# Mutating a nanobody against a putative zinc-finger protein

The target is a putative zinc-finger domain-containing protein from Chitinibacteraceae.

Target sequence: MANCKTVSKLLSDALDRPLSPNEWLAVHAHLPLCAGCRNFRQQLRVLRQAGHRLRDGDLPDDPPAAD

Starting nanobody, numbered sequentially: QVQLQESGGGLVQAGGSLTLSCAVSGLTISEYVNGWFRQAPGKEREFVAAIFDEDGPTYYTDSVKGRFTISRDNAKNTVFLQMNSLKPEDTAVYYCAAWSYDPLDSSDYDDDYVYWGQGTQVTVSS

A model of the two together, with the target as the first chain:
């Protein structure tokens, strides 16, 4: 049985590794019940997007153009 | 309009069986994860079972494994929960649900939708 603490940990772990099938299924069993965990999932997706932009060469050696 | 309508609840003695049905309109159940949840008096709603595809896979909470079986009939757009060997602790309002996910690691969508039924009461007397 997965709870909010376990699911939040699994969602965070998914930033660094693929979840196993059982882990993925446990997340799906919990997310319909918990708006907080759904909101946390959305925040992690935003963070992942930001991380991808940094890795893809949005480096701060020159400031971006003003427009 | 999406509507999920549960039926088949009732009063049953311990050790008995019930079959719950969830008739769905307004969406095609095969495009969603389908599941059952339950809420006992004074408790939080909890996960019971899910089915991810026509022939599985299926997933069950530990307390119902081996006793409950989720299935669906895509032609009738209906989800079922077969409940055998019922126990007094199975007493709850049972809700069907349909939801879809984007995988966490591959999509920028925010299109998680959870559709709920109104619930059907299951009471198991000892």
């Amino acid at each position: 049985m997965a709870n909010c603490k376990t699911v939040s940990k699994l969602l965070s772990d998914a930033l660094d590794r693929p979840l196993s099938p059982n882990e993925w299924l446990a997340v799906h069993a919990h997310l319909p019940l918990c708006a907080g965990c759904r909101n946390f999932r959305q925040q992690l997706r935003v963070l992942r997007q930001a991380g991808h932009r940094l890795r893809d060469g949005d480096l701060p050696d020159d400031p971006p153009a003003a427009d | 309009q999406v509507q999920l309508q549960e039926s088949g609840g009732g009063l049953v003695q311990a050790g008995g069986s019930l079959t719950l049905s969830c008739a769905v309109s307004g969406l095609t159940i095969s495009e969603y994860v389908n599941g059952w949840f339950r809420q006992a008096p004074g408790k939080e709603r909890e996960f019971v079972a899910a089915i991810f595809d026509e022939d599985g896979p299926t997933y069950y909470t530990d307390s119902v494994k081996g006793r409950f079986t989720i299935s669906r009939d895509n032609a009738k757009n209906t989800v079922f929960l077969q409940m055998n060997s019922l126990k007094p602790e199975d007493t709850a309002v049972y809700y069907c649900a349909a939801w879809s996910y984007d995988p966490l690691d591959s999509s920028d969508y925010d299109d998680d939708y959870v559709y709920w039924g109104q619930g059907t009461q299951v009471t198991v007397s000892s």

Every structure and outcome here is a computed prediction rather than a measurement.

## Design 1

Mutating D to W at position 108 and D to Y at position 110 leaves an equally good predicted binder. Binder D110 gives up its hydrogen bond to target Q42, and both new rings only graze the surface. The starting nanobody remains the reference, the design to beat.

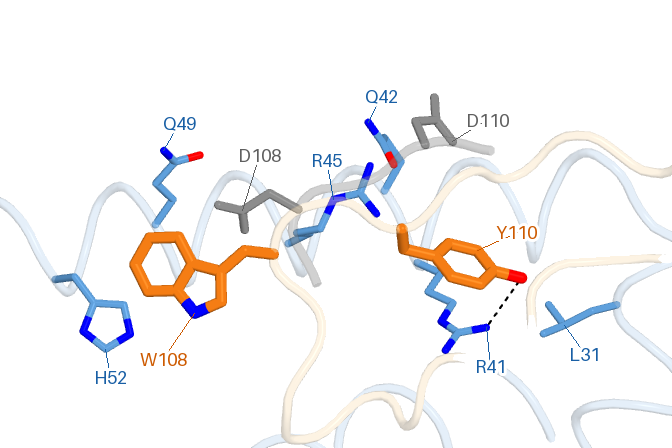
D to W at position 108 and D to Y at position 110 (old gray, new orange), with target Q42, R45 and Q49 (blue). Here and below, any dashes link polar atoms that lie close in one sampled model; a bond that most other predictions lack is treated as absent in the text.

## Design 2

For L to D at position 104, the predicted binding verdict is neutral. The leucine rests against target L11, A14 and R45, while aspartate finds no lasting partner. New packing between binder V33 and target W24 may compensate. The mutation is not kept.

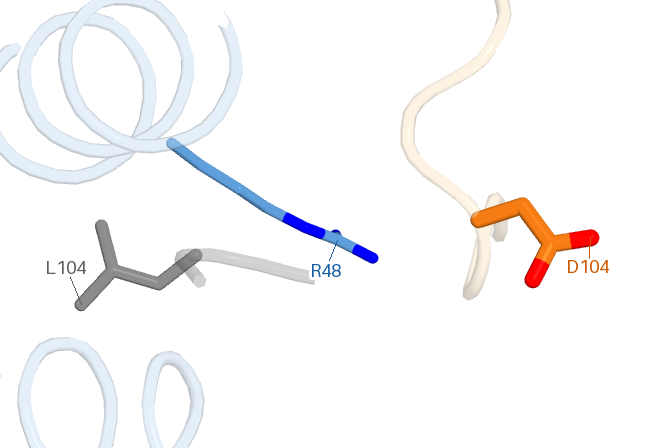
L to D at position 104, the old binder overlaid on the new pose, with target R48.

## Design 3

After P to L at position 103, predicted binding moves upward. Proline has no stable contact, whereas leucine meets target V27 and H28 and hydrogen-bonds through its backbone to R41. Greater reach and a freer backbone may both help seat this loop, CDR3. This becomes the reference.

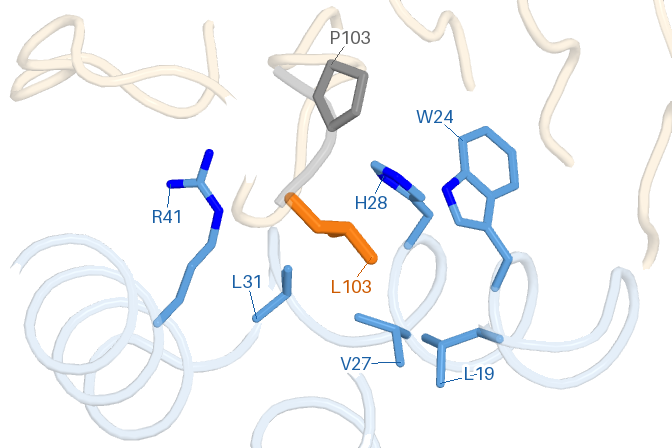
P to L at position 103, with target V27, H28 and R41.

## Design 4

Mutating W to Y at position 99, Y to W at position 101 and S to I at position 106 leaves a weaker predicted binder. Positions 99 and 101 both lose hydrogen bonding to target H28, and position 106 trades a backbone bond to target R45 for packing against R48. No single mutation can be blamed.

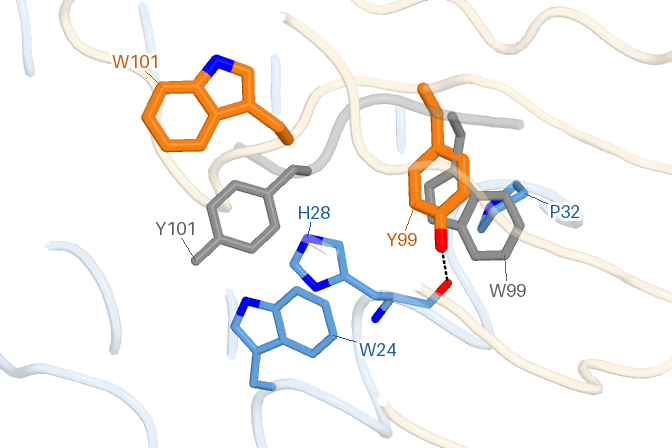
W to Y at position 99 and Y to W at position 101, with target W24, H28 and P32.

## Design 5

For L to I at position 103, the predicted verdict is unfavorable. Isoleucine keeps leucine's contacts and adds target W24, but binder D110 loses its salt bridge to target R41. Branching nearer the backbone may shift the loop.

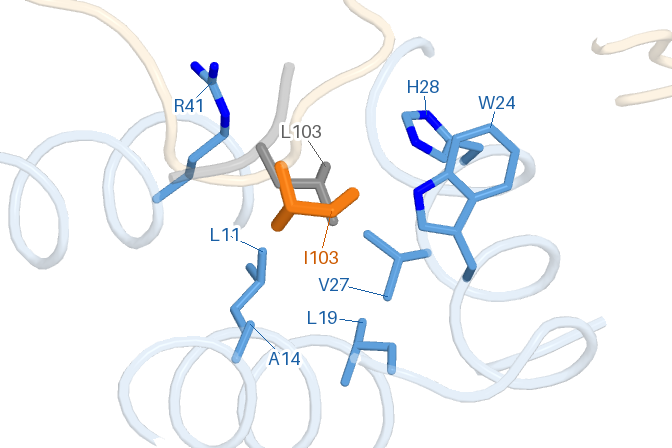
L to I at position 103, with target W24, V27 and H28.

## Design 6

After L to S at position 103, L to W at position 104 and S to Y at position 106, predicted binding falls. Serine abandons target V27 and H28, tryptophan misses L15, L44 and R48, and tyrosine drops the backbone bond to R45. Lost nonpolar packing plausibly contributes.

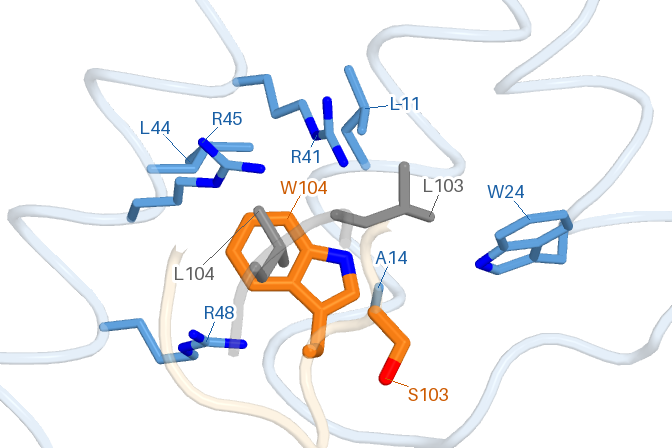
L to S at position 103 and L to W at position 104, with target A14, R41 and L44.

## Design 7

Mutating F to K at position 52 leaves an equally good predicted binder. Phenylalanine covers target W24, L25 and H28, while lysine touches only W24, so the ring appears dispensable. Design 3 remains the reference.

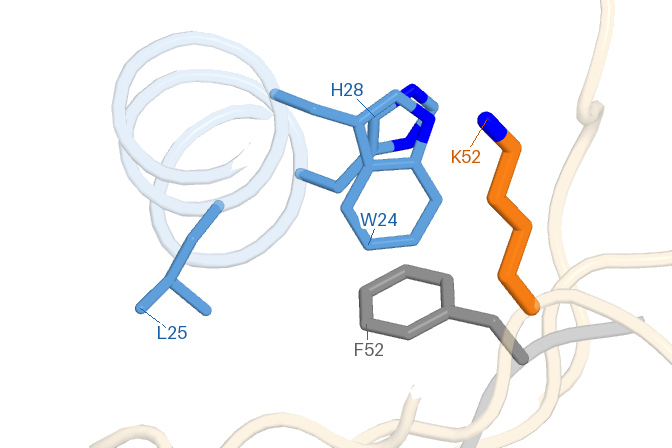
F to K at position 52, with target W24, L25 and H28.

## Design 8

For S to G at position 100 and S to Y at position 107, the predicted verdict is neutral. Both positions only skim the target, before and after. Binder D111 gains polar contacts as D110 loses them, perhaps an even exchange. Neither mutation is kept.

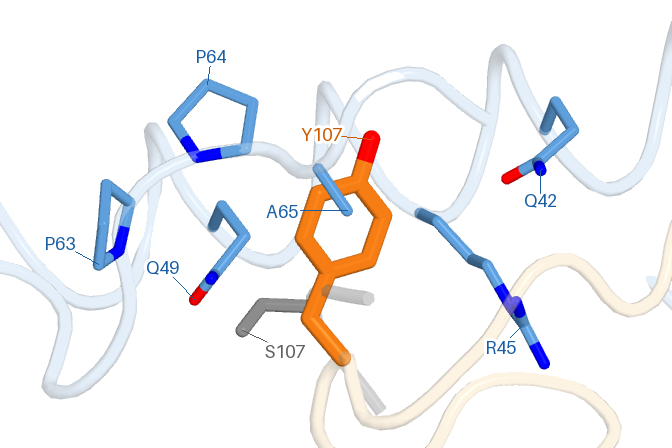
S to Y at position 107, with target R45 and Q49.

## Design 9

After Y to L at position 101, L to Y at position 104 and D to L at position 105, modelled binding moves downward. Position 101 loses its backbone bond to target H28, and position 105 its salt bridge to target R48. Binder L105 takes over target L15 and L44, while binder Y104 shifts toward target P18. The new packing may not repay the lost polar contacts.

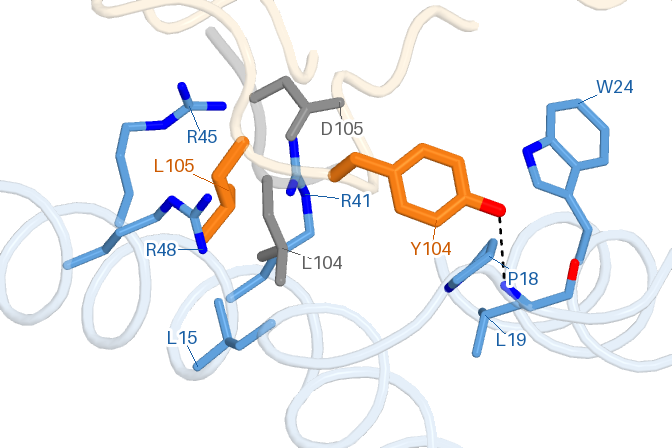
L to Y at position 104 and D to L at position 105, with target L15, P18 and R48.

## Design 10

Mutating V to G at position 33, F to L at position 52 and L to Y at position 103 leaves a weaker predicted binder. All three positions lose touch with target H28. Binder Y103 lies against target W24, giving up V27 and the backbone bond to R41, which suggests a poorer fit, although its effect is not isolated.

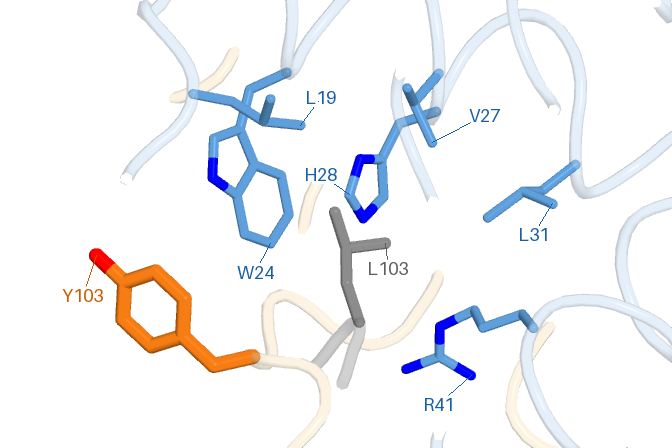
L to Y at position 103, with target W24, V27 and H28.

## Design 11

For L to N at position 103, L to R at position 104 and V to K at position 114, the predicted verdict is strongly unfavorable. Polar or charged groups replace side chains that covered target V27, L15 and P32, respectively. No reliable binding arrangement emerges, so there are no new contacts to interpret.

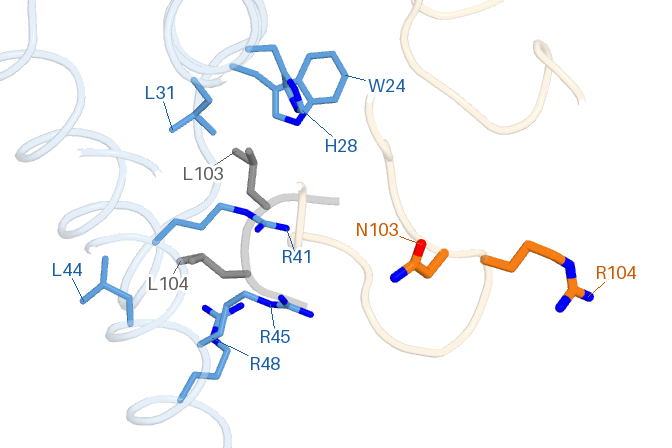
L to N at position 103 and L to R at position 104, overlaid on the reference pose, with target H28, L44 and R48.

## Design 12

After L to F at position 103, predicted binding drops. The ring reaches further, adding target L11, L19, W24 and L31. However, binder D102 loses its backbone bond to target R41, and binder L104 leaves target R48. One residue's extra packing seems to come at its neighbors' expense.

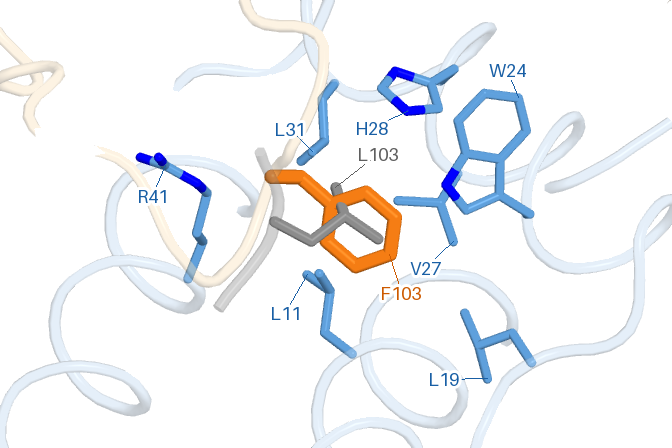
L to F at position 103, with target L11, L19, W24 and L31.

## Design 13

Mutating F to A at position 52, L to Y at position 104 and Y to K at position 113 yields a stronger predicted binder. Y104 retains leucine's partners, adds target R41 and R45, and hydrogen-bonds to the backbone of target L11. A ring with a polar tip plausibly suits this mixed surface, though the credit cannot be separated. Binder A52 keeps only target W24, and position 113 lets go of the target entirely. This becomes the reference.

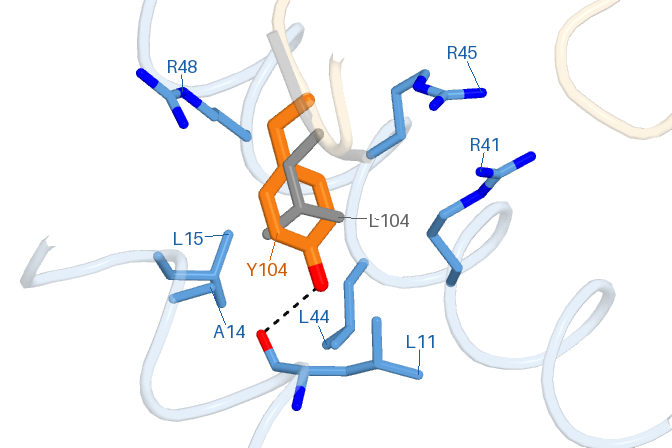
L to Y at position 104, with target L11, L15, R41 and R45.

## Design 14

For W to Y at position 99, the predicted verdict is strongly unfavorable. Tyrosine still sits against target H28 and P32, but hydrogen-bonds to the histidine's backbone instead of its side chain. Binder D105 also loses its salt bridge to target R48. Tryptophan's particular geometry appears to matter.

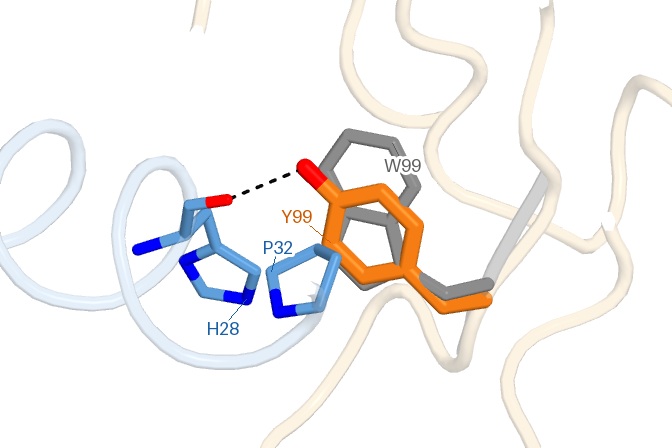
W to Y at position 99, with target H28 and P32.

## Design 15

After Y to D at position 104, predicted binding falls sharply. Aspartate forms a salt bridge with target R48 but surrenders tyrosine's broad packing and its bond to target L11. Aspartate was tolerated in design 2, so its cost probably depends on what it replaces and how the loop sits.

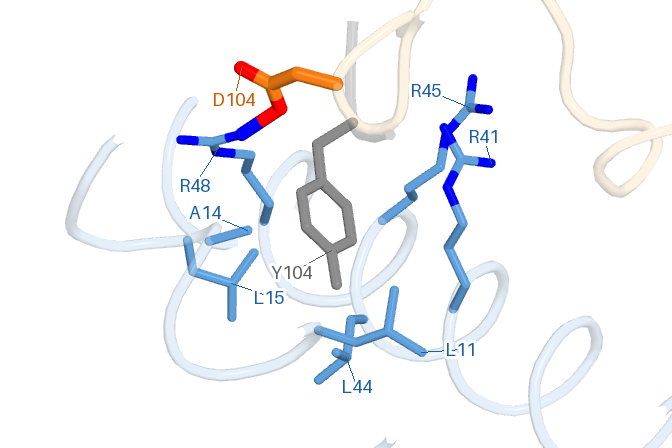
Y to D at position 104, with target L11, L44 and R48.

## Design 16

Mutating L to M at position 103 and S to Q at position 106 leaves a weaker predicted binder. Methionine adds packing against target R41 but loses the backbone bond to R45, while position 106 stays peripheral. Binder Y104 loses its hold on target L11, R41 and L44, which may explain the decline.

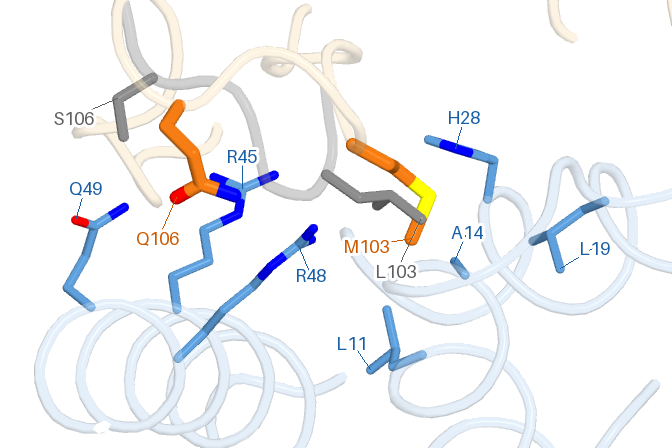
L to M at position 103 and S to Q at position 106, with target L11 and R45.

## Design 17

For A to K at position 52 and Y to P at position 101, the predicted verdict is favorable. Lysine touches target W24, as alanine does. Where tyrosine merely brushes target H28, proline's backbone hydrogen-bonds to target R41 and R45. Binder S100 and D102 gain hydrogen bonds too, suggesting that proline reshapes the loop, though neither mutation is isolated here. This becomes the reference.

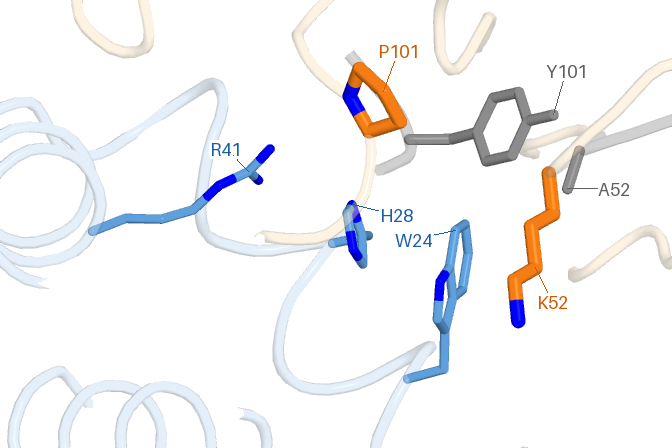
A to K at position 52 and Y to P at position 101, with target W24, H28 and R41.

## Design 18

After D to R at position 55 and D to F at position 111, predicted binding moves downward. Position 55 makes no lasting contact either way. Binder F111 still lies against target R41 and R45 but cannot form aspartate's salt bridges with them, the likelier cause.

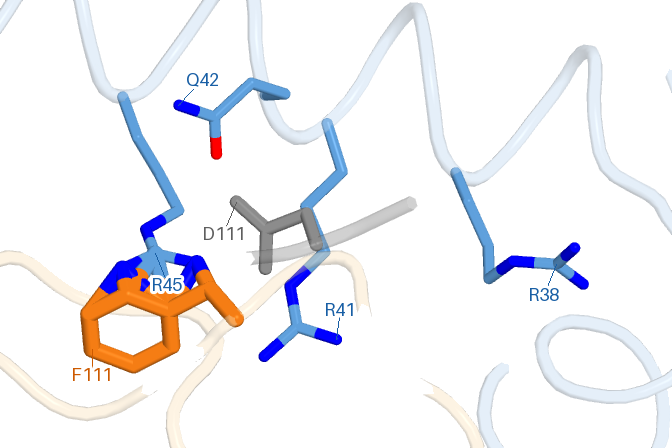
D to F at position 111, with target R41 and R45.

## Design 19

Mutating Y to D at position 104 and D to F at position 111 leaves a weaker predicted binder. Position 104 now only grazes target R48, and position 111 again loses its salt bridges. Binder P101, L103 and S106 lose their backbone bonds to target R45, suggesting a wider loosening of the loop.

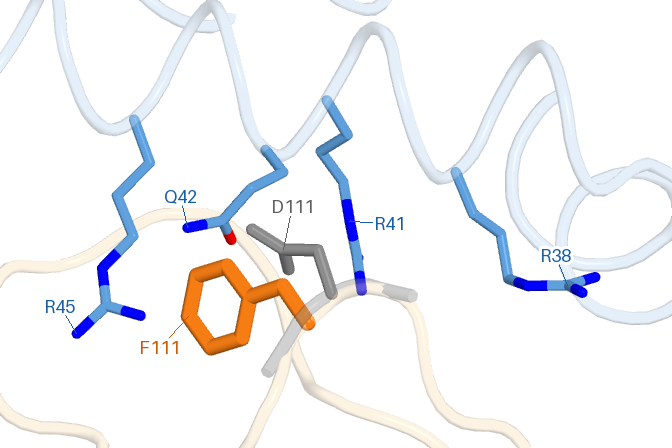
D to F at position 111, with target R41, Q42 and R45.

## What this target wants

Design 17 is the best overall, carrying K52, P101, L103, Y104 and K113. It is predicted to bind far better than the start, with moderate confidence in its modelled interface.

Final sequence: QVQLQESGGGLVQAGGSLTLSCAVSGLTISEYVNGWFRQAPGKEREFVAAIKDEDGPTYYTDSVKGRFTISRDNAKNTVFLQMNSLKPEDTAVYYCAAWSPDLYDSSDYDDDKVYWGQGTQVTVSS

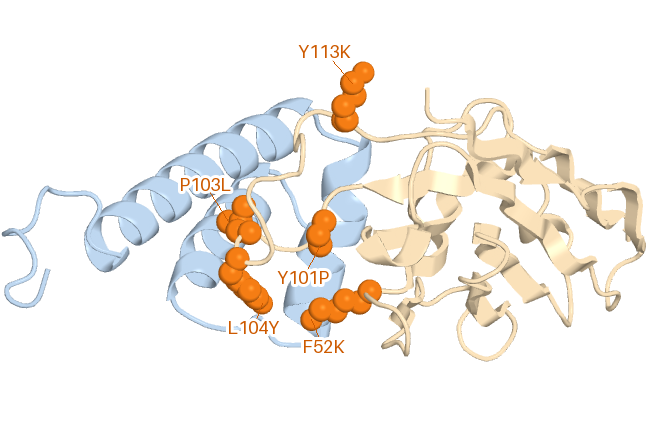
The final complex, with the target pale blue, the binder pale orange and the mutated side chains as orange spheres.

The predictions favor a CDR3 that combines well-fitted packing with polar bonds. Binder position 99 prefers tryptophan to tyrosine against target H28 and P32. Position 103 prefers leucine to proline, isoleucine or phenylalanine, although its final contact is through the backbone. In the later loop, position 104 strongly prefers tyrosine to aspartate beside target R48.

Target R41 and R45 appear best served by the backbone around binder P101 and by an acidic binder D111, though that evidence comes from combined mutations. Binder position 52 is tolerant. Binder F37, F47, Y59, V114 and W116 cover the largely nonpolar target surface from P21 to L33, but none is tested alone.

The predictions argue against replacing several hydrophobic contacts with polar groups, trading salt bridges for hydrophobic bulk, or adding packing that disturbs neighboring contacts.